# Nanobody mutations against a DjlA N-terminal domain protein

An isoleucine in a loop between helices marked the nanobody's site on the target, a co-chaperone DjlA N-terminal domain-containing protein. All structures, and all judgments of whether a mutation helped, hurt or left binding alone, were computed rather than measured.

Target sequence: MRQELQEIKVHIYEDGSISESELRLLRGLFAGGFGEEEAALLLDLNNVLSGEGLPEAFADLFVEMLAGYVVVDGAIDAARWEWMRSTMLNDNVIDAIELRLLGEIAARAKFVPDSLARYLK

Starting nanobody: QVQLQESGGGLVQAGGSLRLTCALSERSDNILVMGWFRQPPGKEREFVASLTVLDGSTHYTDSVKGRFTISRDNAENTLYLQMNSLKTEDTAVYYCAALEKHDDDDPYFILYWGQGTQVTVSS

In silico complex, binder last:
């Protein structure tokens, strides 16, 4: 994990919340690269920090970055999807933001796997 | 299989109110999150609001915050969307969604969608 990302992570967990400035720094770091470690951080932050620790703008970052990680040019990357699905299935809490994420993946994908959406209209 | 049926849509003037209802065909203790999406004319489906079943926590898209309220009747397998101070930009087909988690030996998610209900807001 990049050192700047680790430093932000430690500070967020010590405070139990994400500030607007930290969110802006995360966006900048993610623009420089977004892989499995960055995706794992977003899932972990959403799982560990309950609603008041997450600013409203966090949901936008969470959904945009994770949907873009999983859906590339309208195609679901199978390894990334399976990793994210498995990670979310092992989480203690599945929350309202994750429904938004899964709906966005379903909207972007040309083909939606059975493990995500079986009854799309 | 769980089926979702939306109702309560219709024609309303700007500034007015509507209450959408989503009935689930059967009770499932494995439904973890429910929510609403909408598809405006000529646009892709977009998120509106969601509700975590366990603790009742909610999430709203910015454009509806303070005007729309998502809620659930704990006993009835029913999700609501109270829409106040409606704007012409709220015109869309509204879809109910539910996320179910199966925790057996091979766990997976199922994302259920309703068939949609039309909301039209006239100026």

Numbering runs sequentially along each chain, not by an antibody scheme. The isoleucine, target I94, initially touched binder L32, V33 and F109. The starting nanobody was the first baseline, meaning the best design so far.

Trial 1. T52W replaced a CDR2 threonine that hydrogen-bonded to the backbone of target A96. By the model, the variant was far less likely to bind. It could not be placed reliably, perhaps because tryptophan both removed the hydroxyl and crowded the target loop.

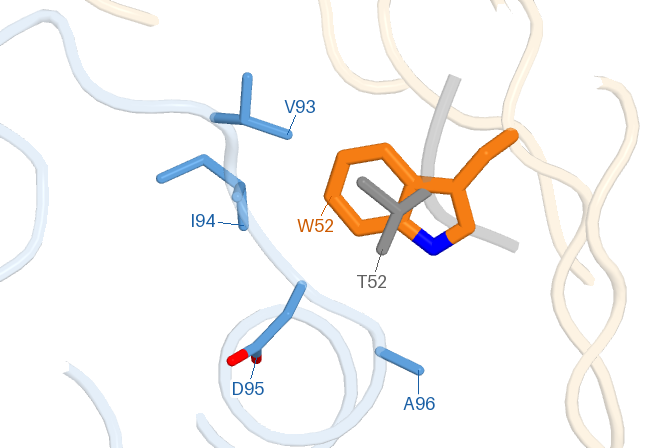
T52W beside target I94, D95 and A96, with the old side chain gray, the new one orange and target residues blue. Only one of the repeated predictions is pictured each time, with dashes for its possible hydrogen bonds; the discussion ignores those that don't recur across predictions.

Trial 2. G35Q in CDR1 came with Y108L, F109V and I110W in CDR3. F109 had rested against target R85, M88, L89 and I94, and Y108 against target R118; G35 had grazed target L99, and I110 target L116, R118 and Y119. Predicted binding became much less likely. No dependable complex emerged, and no single mutation could be blamed.

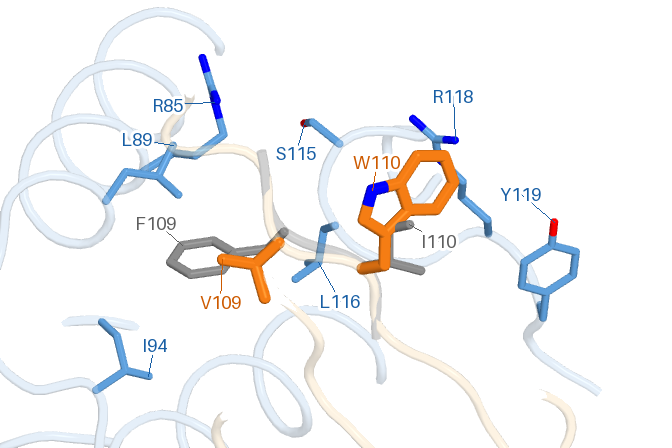
F109V and I110W, overlaid on the earlier pose, near target L89, I94 and Y119.

Trial 3. G35F alone put a ring on the CDR1 glycine that lay just within reach of target L99. The model rated this variant far less likely to bind. Its placement was unresolved; there was probably no room for so large a side chain.

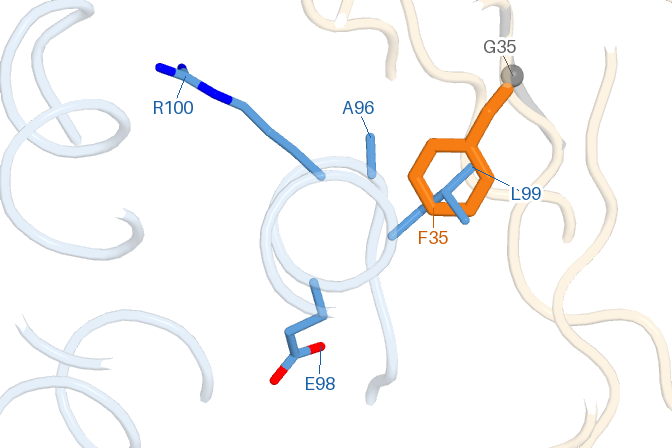
G35F, overlaid on the earlier pose, near target A96, L99 and R100.

Trial 4. F109Y added a hydroxyl to the CDR3 ring lying among target R85, M88, L89 and I94. Binding was computed to be much less likely. No convincing arrangement was found, suggesting that this largely hydrophobic patch accommodated a polar tip poorly.

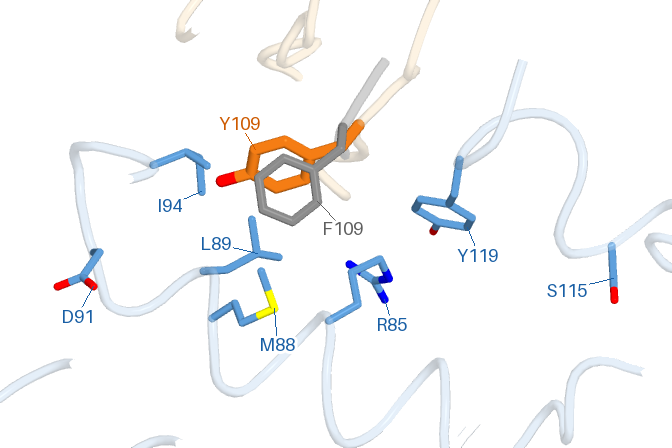
F109Y with target R85, M88, L89 and I94.

Trial 5. K101V replaced a CDR3 lysine that leaned on target L89 and hydrogen-bonded to its backbone. The variant was more likely to bind, by the model, and became the baseline. Valine met target I94 instead, while binder F109 traded target M88 for W81. A compact hydrophobic side chain against the isoleucine apparently outweighed the lost hydrogen bond.

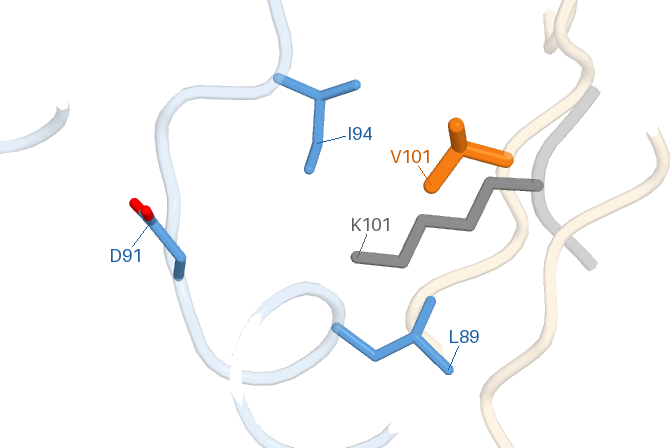
K101V with target L89, D91 and I94.

Trial 6. T52D put a negative charge where the CDR2 threonine bonded to the backbone of target A96. The model made binding less likely. Aspartate only brushed target I94, D95 and A96, and the hydrogen bond was gone. Repulsion from target D95 may have contributed.

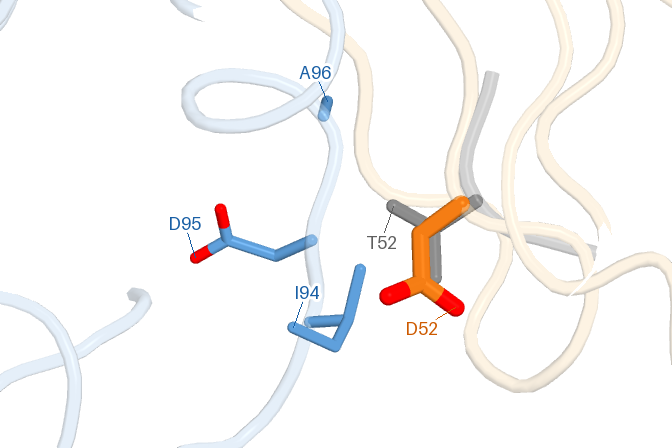
T52D with target I94, D95 and A96.

Trial 7. L54R changed a CDR2 leucine that had no lasting contact with the target. This design was predicted to be more likely to bind and was carried forward. Arginine found no stable partner either, so the contacts did not explain the gain.

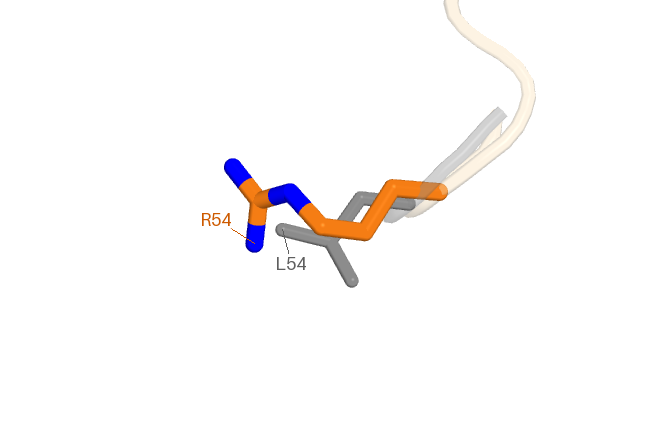
L54R, with no target residue near enough to be drawn.

Trial 8. L32N in CDR1 was combined with L99V, H102F and P107T in CDR3. In the baseline, binder L32 and H102 had no consistent partners, and binder L99 touched target L99 and L102. P107 lay against target L89, its backbone bonded to target R85. The combination was more likely to bind, by the model, and all four mutations were kept. N32 hydrogen-bonded to the backbone of target I94, V99 touched that isoleucine, and F102 stayed unengaged. T107 preserved proline's contacts and added a hydrogen bond to target N92. Closer engagement of the target loop plausibly helped, though no mutation could be credited alone.

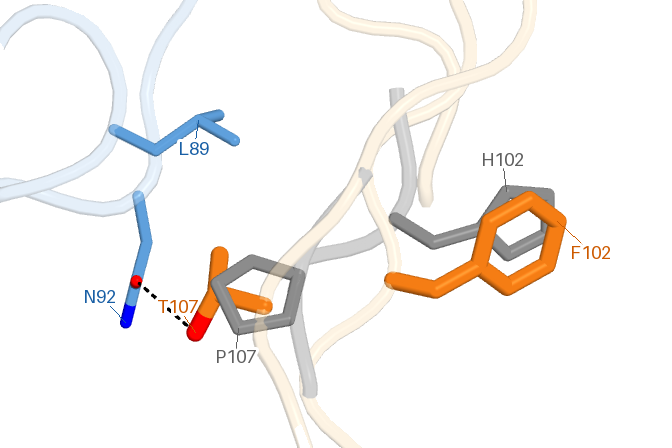
P107T and H102F with target L89 and N92.

Trial 9. V33W enlarged a CDR1 valine nestled against target I94, D95, A96 and L99. The prediction was that binding became far less likely. The nanobody had no well-defined position, presumably because the indole could not fit this close-set spot.

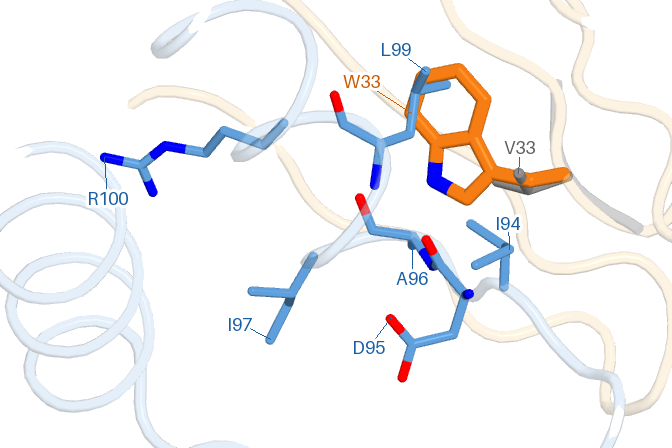
V33W, overlaid on the earlier pose, near target I94, D95, A96 and L99.

Trial 10. V33S and G35V in CDR1 accompanied V99L and F109T in CDR3. V33 had touched target I94 through A96 and L99, G35 had skimmed target L99, and V99 had met target I94. F109 had sat among target W81, L89, I94, L102 and Y119. By the model, the variant was much less likely to bind. It gave no trustworthy structure; losing the aromatic ring was one of several possible causes.

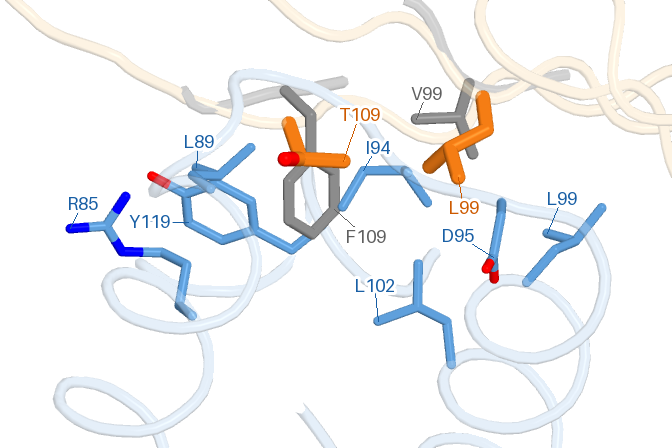
F109T and V99L, overlaid on the earlier pose, near target L89, I94, L99 and L102.

Trial 11. V33A trimmed the CDR1 valine facing target I94, D95, A96 and L99. The model found this design more likely to bind, making it the baseline. Alanine still touched target D95 and L99, and binder N32 now nestled against target I94, although binder T107 lost its backbone bond to target R85. The smaller side chain may have let CDR1 settle closer.

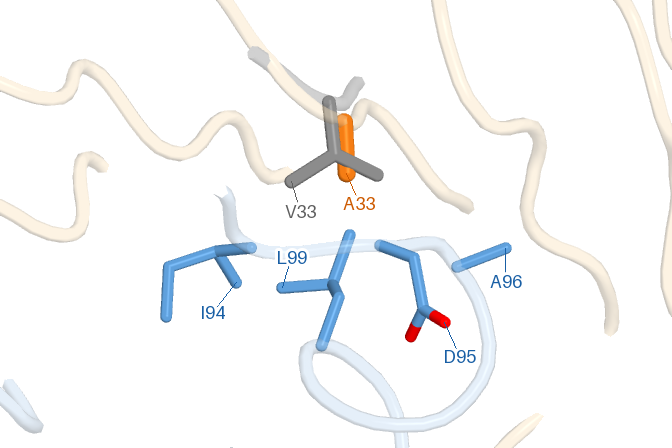
V33A with target I94, D95, A96 and L99.

Trial 12. S50Y replaced a CDR2 serine that touched target A96 and hydrogen-bonded to its backbone. Binding came out far less likely in the model. Tyrosine reached target A96 and I97 without that bond, while binder A33 and T52 lost their packing against target D95, and binder F37 left target L99. The ring probably wedged these surfaces apart.

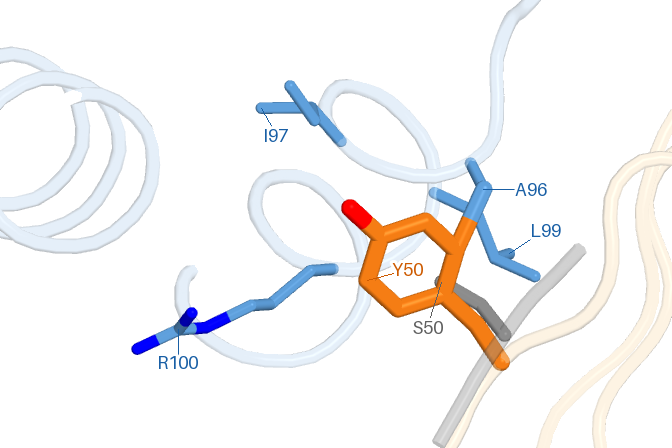
S50Y with target A96, I97, L99 and R100.

Trial 13. L111M altered a CDR3 leucine that lay against target Y119 and L120 and shared a backbone hydrogen bond with target R118. The variant was about as likely to bind, by the model, so the baseline stood. Methionine kept the bond and touched target L99, L102 and L120, apparently an even exchange of hydrophobic contacts.

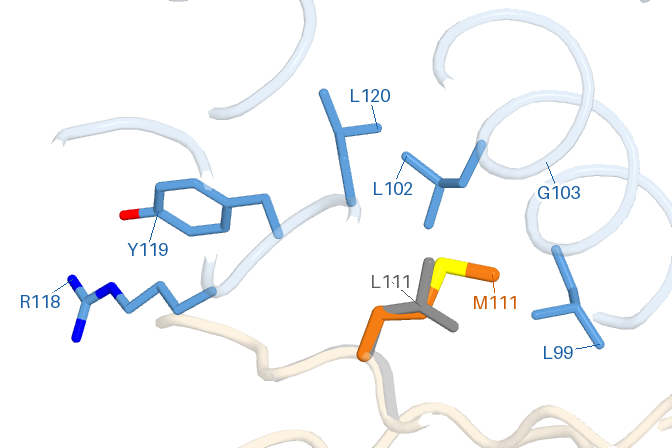
L111M with target L99, L102, R118 and L120.

Trial 14. V99M, Y108I, F109R and L111E all fell in CDR3. V99 had contacted target I94 and L99; Y108, target R118; F109, target L89, I94, L102 and Y119; and L111, target R118 through L120. The model judged binding much less likely. No credible complex formed. Placing charges against hydrophobic surface was a likely cause, but was not tested separately.

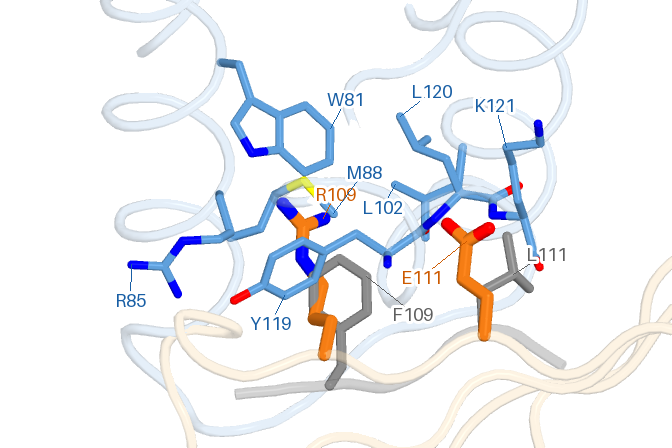
F109R and L111E, overlaid on the earlier pose, near target W81, L102, Y119 and L120.

Trial 15. H59L in CDR2 joined F109V, I110Q and L111W in CDR3. H59 had touched target A59 and I97 and hydrogen-bonded to target R100. I110 had grazed target R118, and F109 and L111 had the partners given in trial 14. This set was far less likely to bind, by the model. L59 stayed in contact but lacked the hydrogen bond, V109 reached only target L89 and I94, and Q110 remained peripheral. W111 spread over target L99, L102, G103 and Y119, while binder W113 lost its bond to the backbone of target L120. The lost bonds and the smaller residue at binder position 109 could each have mattered.

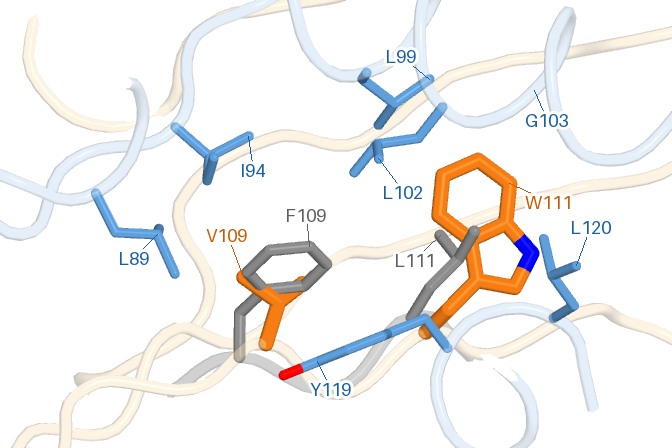
L111W and F109V with target L89, I94, L102 and Y119.

Trial 16. T107S removed a methyl group from the CDR3 threonine that touched target L89 and N92 and hydrogen-bonded to the latter. The predicted likelihood of binding was essentially unchanged, and threonine stayed. Serine kept the bond to target N92 and regained the backbone bond to target R85, suggesting that the methyl was dispensable.

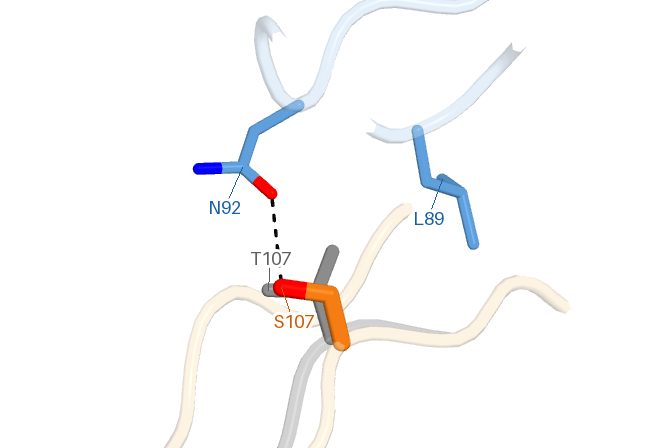
T107S with target L89 and N92.

Trial 17. A33L lengthened the CDR1 alanine resting on target D95 and L99. By the model, the result was far less likely to bind. Leucine added contact with target I94, but binder N32 lost its hold on that residue and binder S50 lost its bond to target A96. The extra bulk seemingly displaced its neighbours.

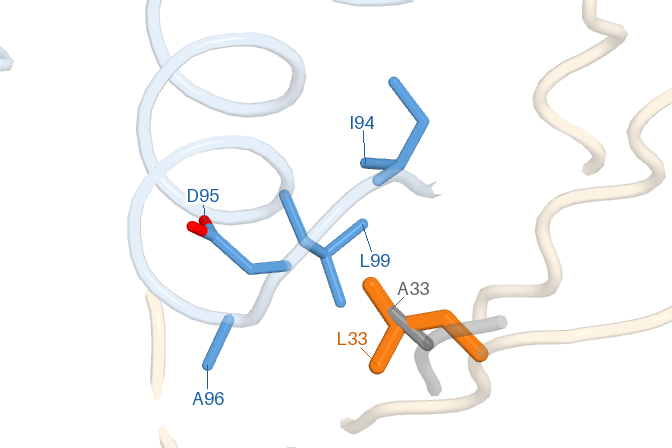
A33L with target I94, D95, A96 and L99.

The best design overall came from trial 11 and carried L32N, V33A, L54R, L99V, K101V, H102F and P107T. It was far more likely to bind than the starting nanobody, by the model, and its interface was predicted with confidence.

Final nanobody: QVQLQESGGGLVQAGGSLRLTCALSERSDNINAMGWFRQPPGKEREFVASLTVRDGSTHYTDSVKGRFTISRDNAENTLYLQMNSLKTEDTAVYYCAAVEVFDDDDTYFILYWGQGTQVTVSS

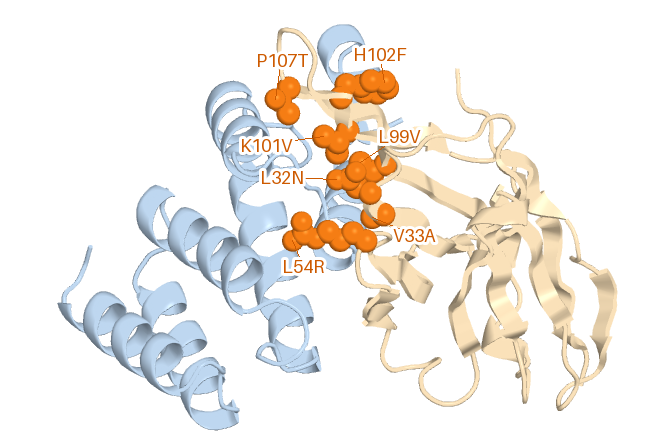
The whole final complex, with the target pale blue, the binder pale orange and side chains that differ from the start as orange spheres.

The predictions favored a close fit around the target loop from N92 to D95 and the adjoining A96. Small polar binder residues supplied the hydrogen bonds: N32 to the backbone of target I94, S50 and T52 to that of target A96, and threonine or serine at 107 to target N92. Compact hydrophobic residues filled in, with alanine at binder position 33 and valines at 99 and 101. Of these choices, those at 32 and 99 were supported only as part of a combination.

Across the target's neighbouring hydrophobic surface, the predictions favored phenylalanine at binder position 109 and leucine or methionine at 111. Binder H59 and the unmutated framework aromatics F37, F47 and W113 lay along the target's helices. The changes to avoid, by the model, were bulk at binder positions 33, 35, 50 and 52, a negative charge at 52, and replacement of F109, even by tyrosine.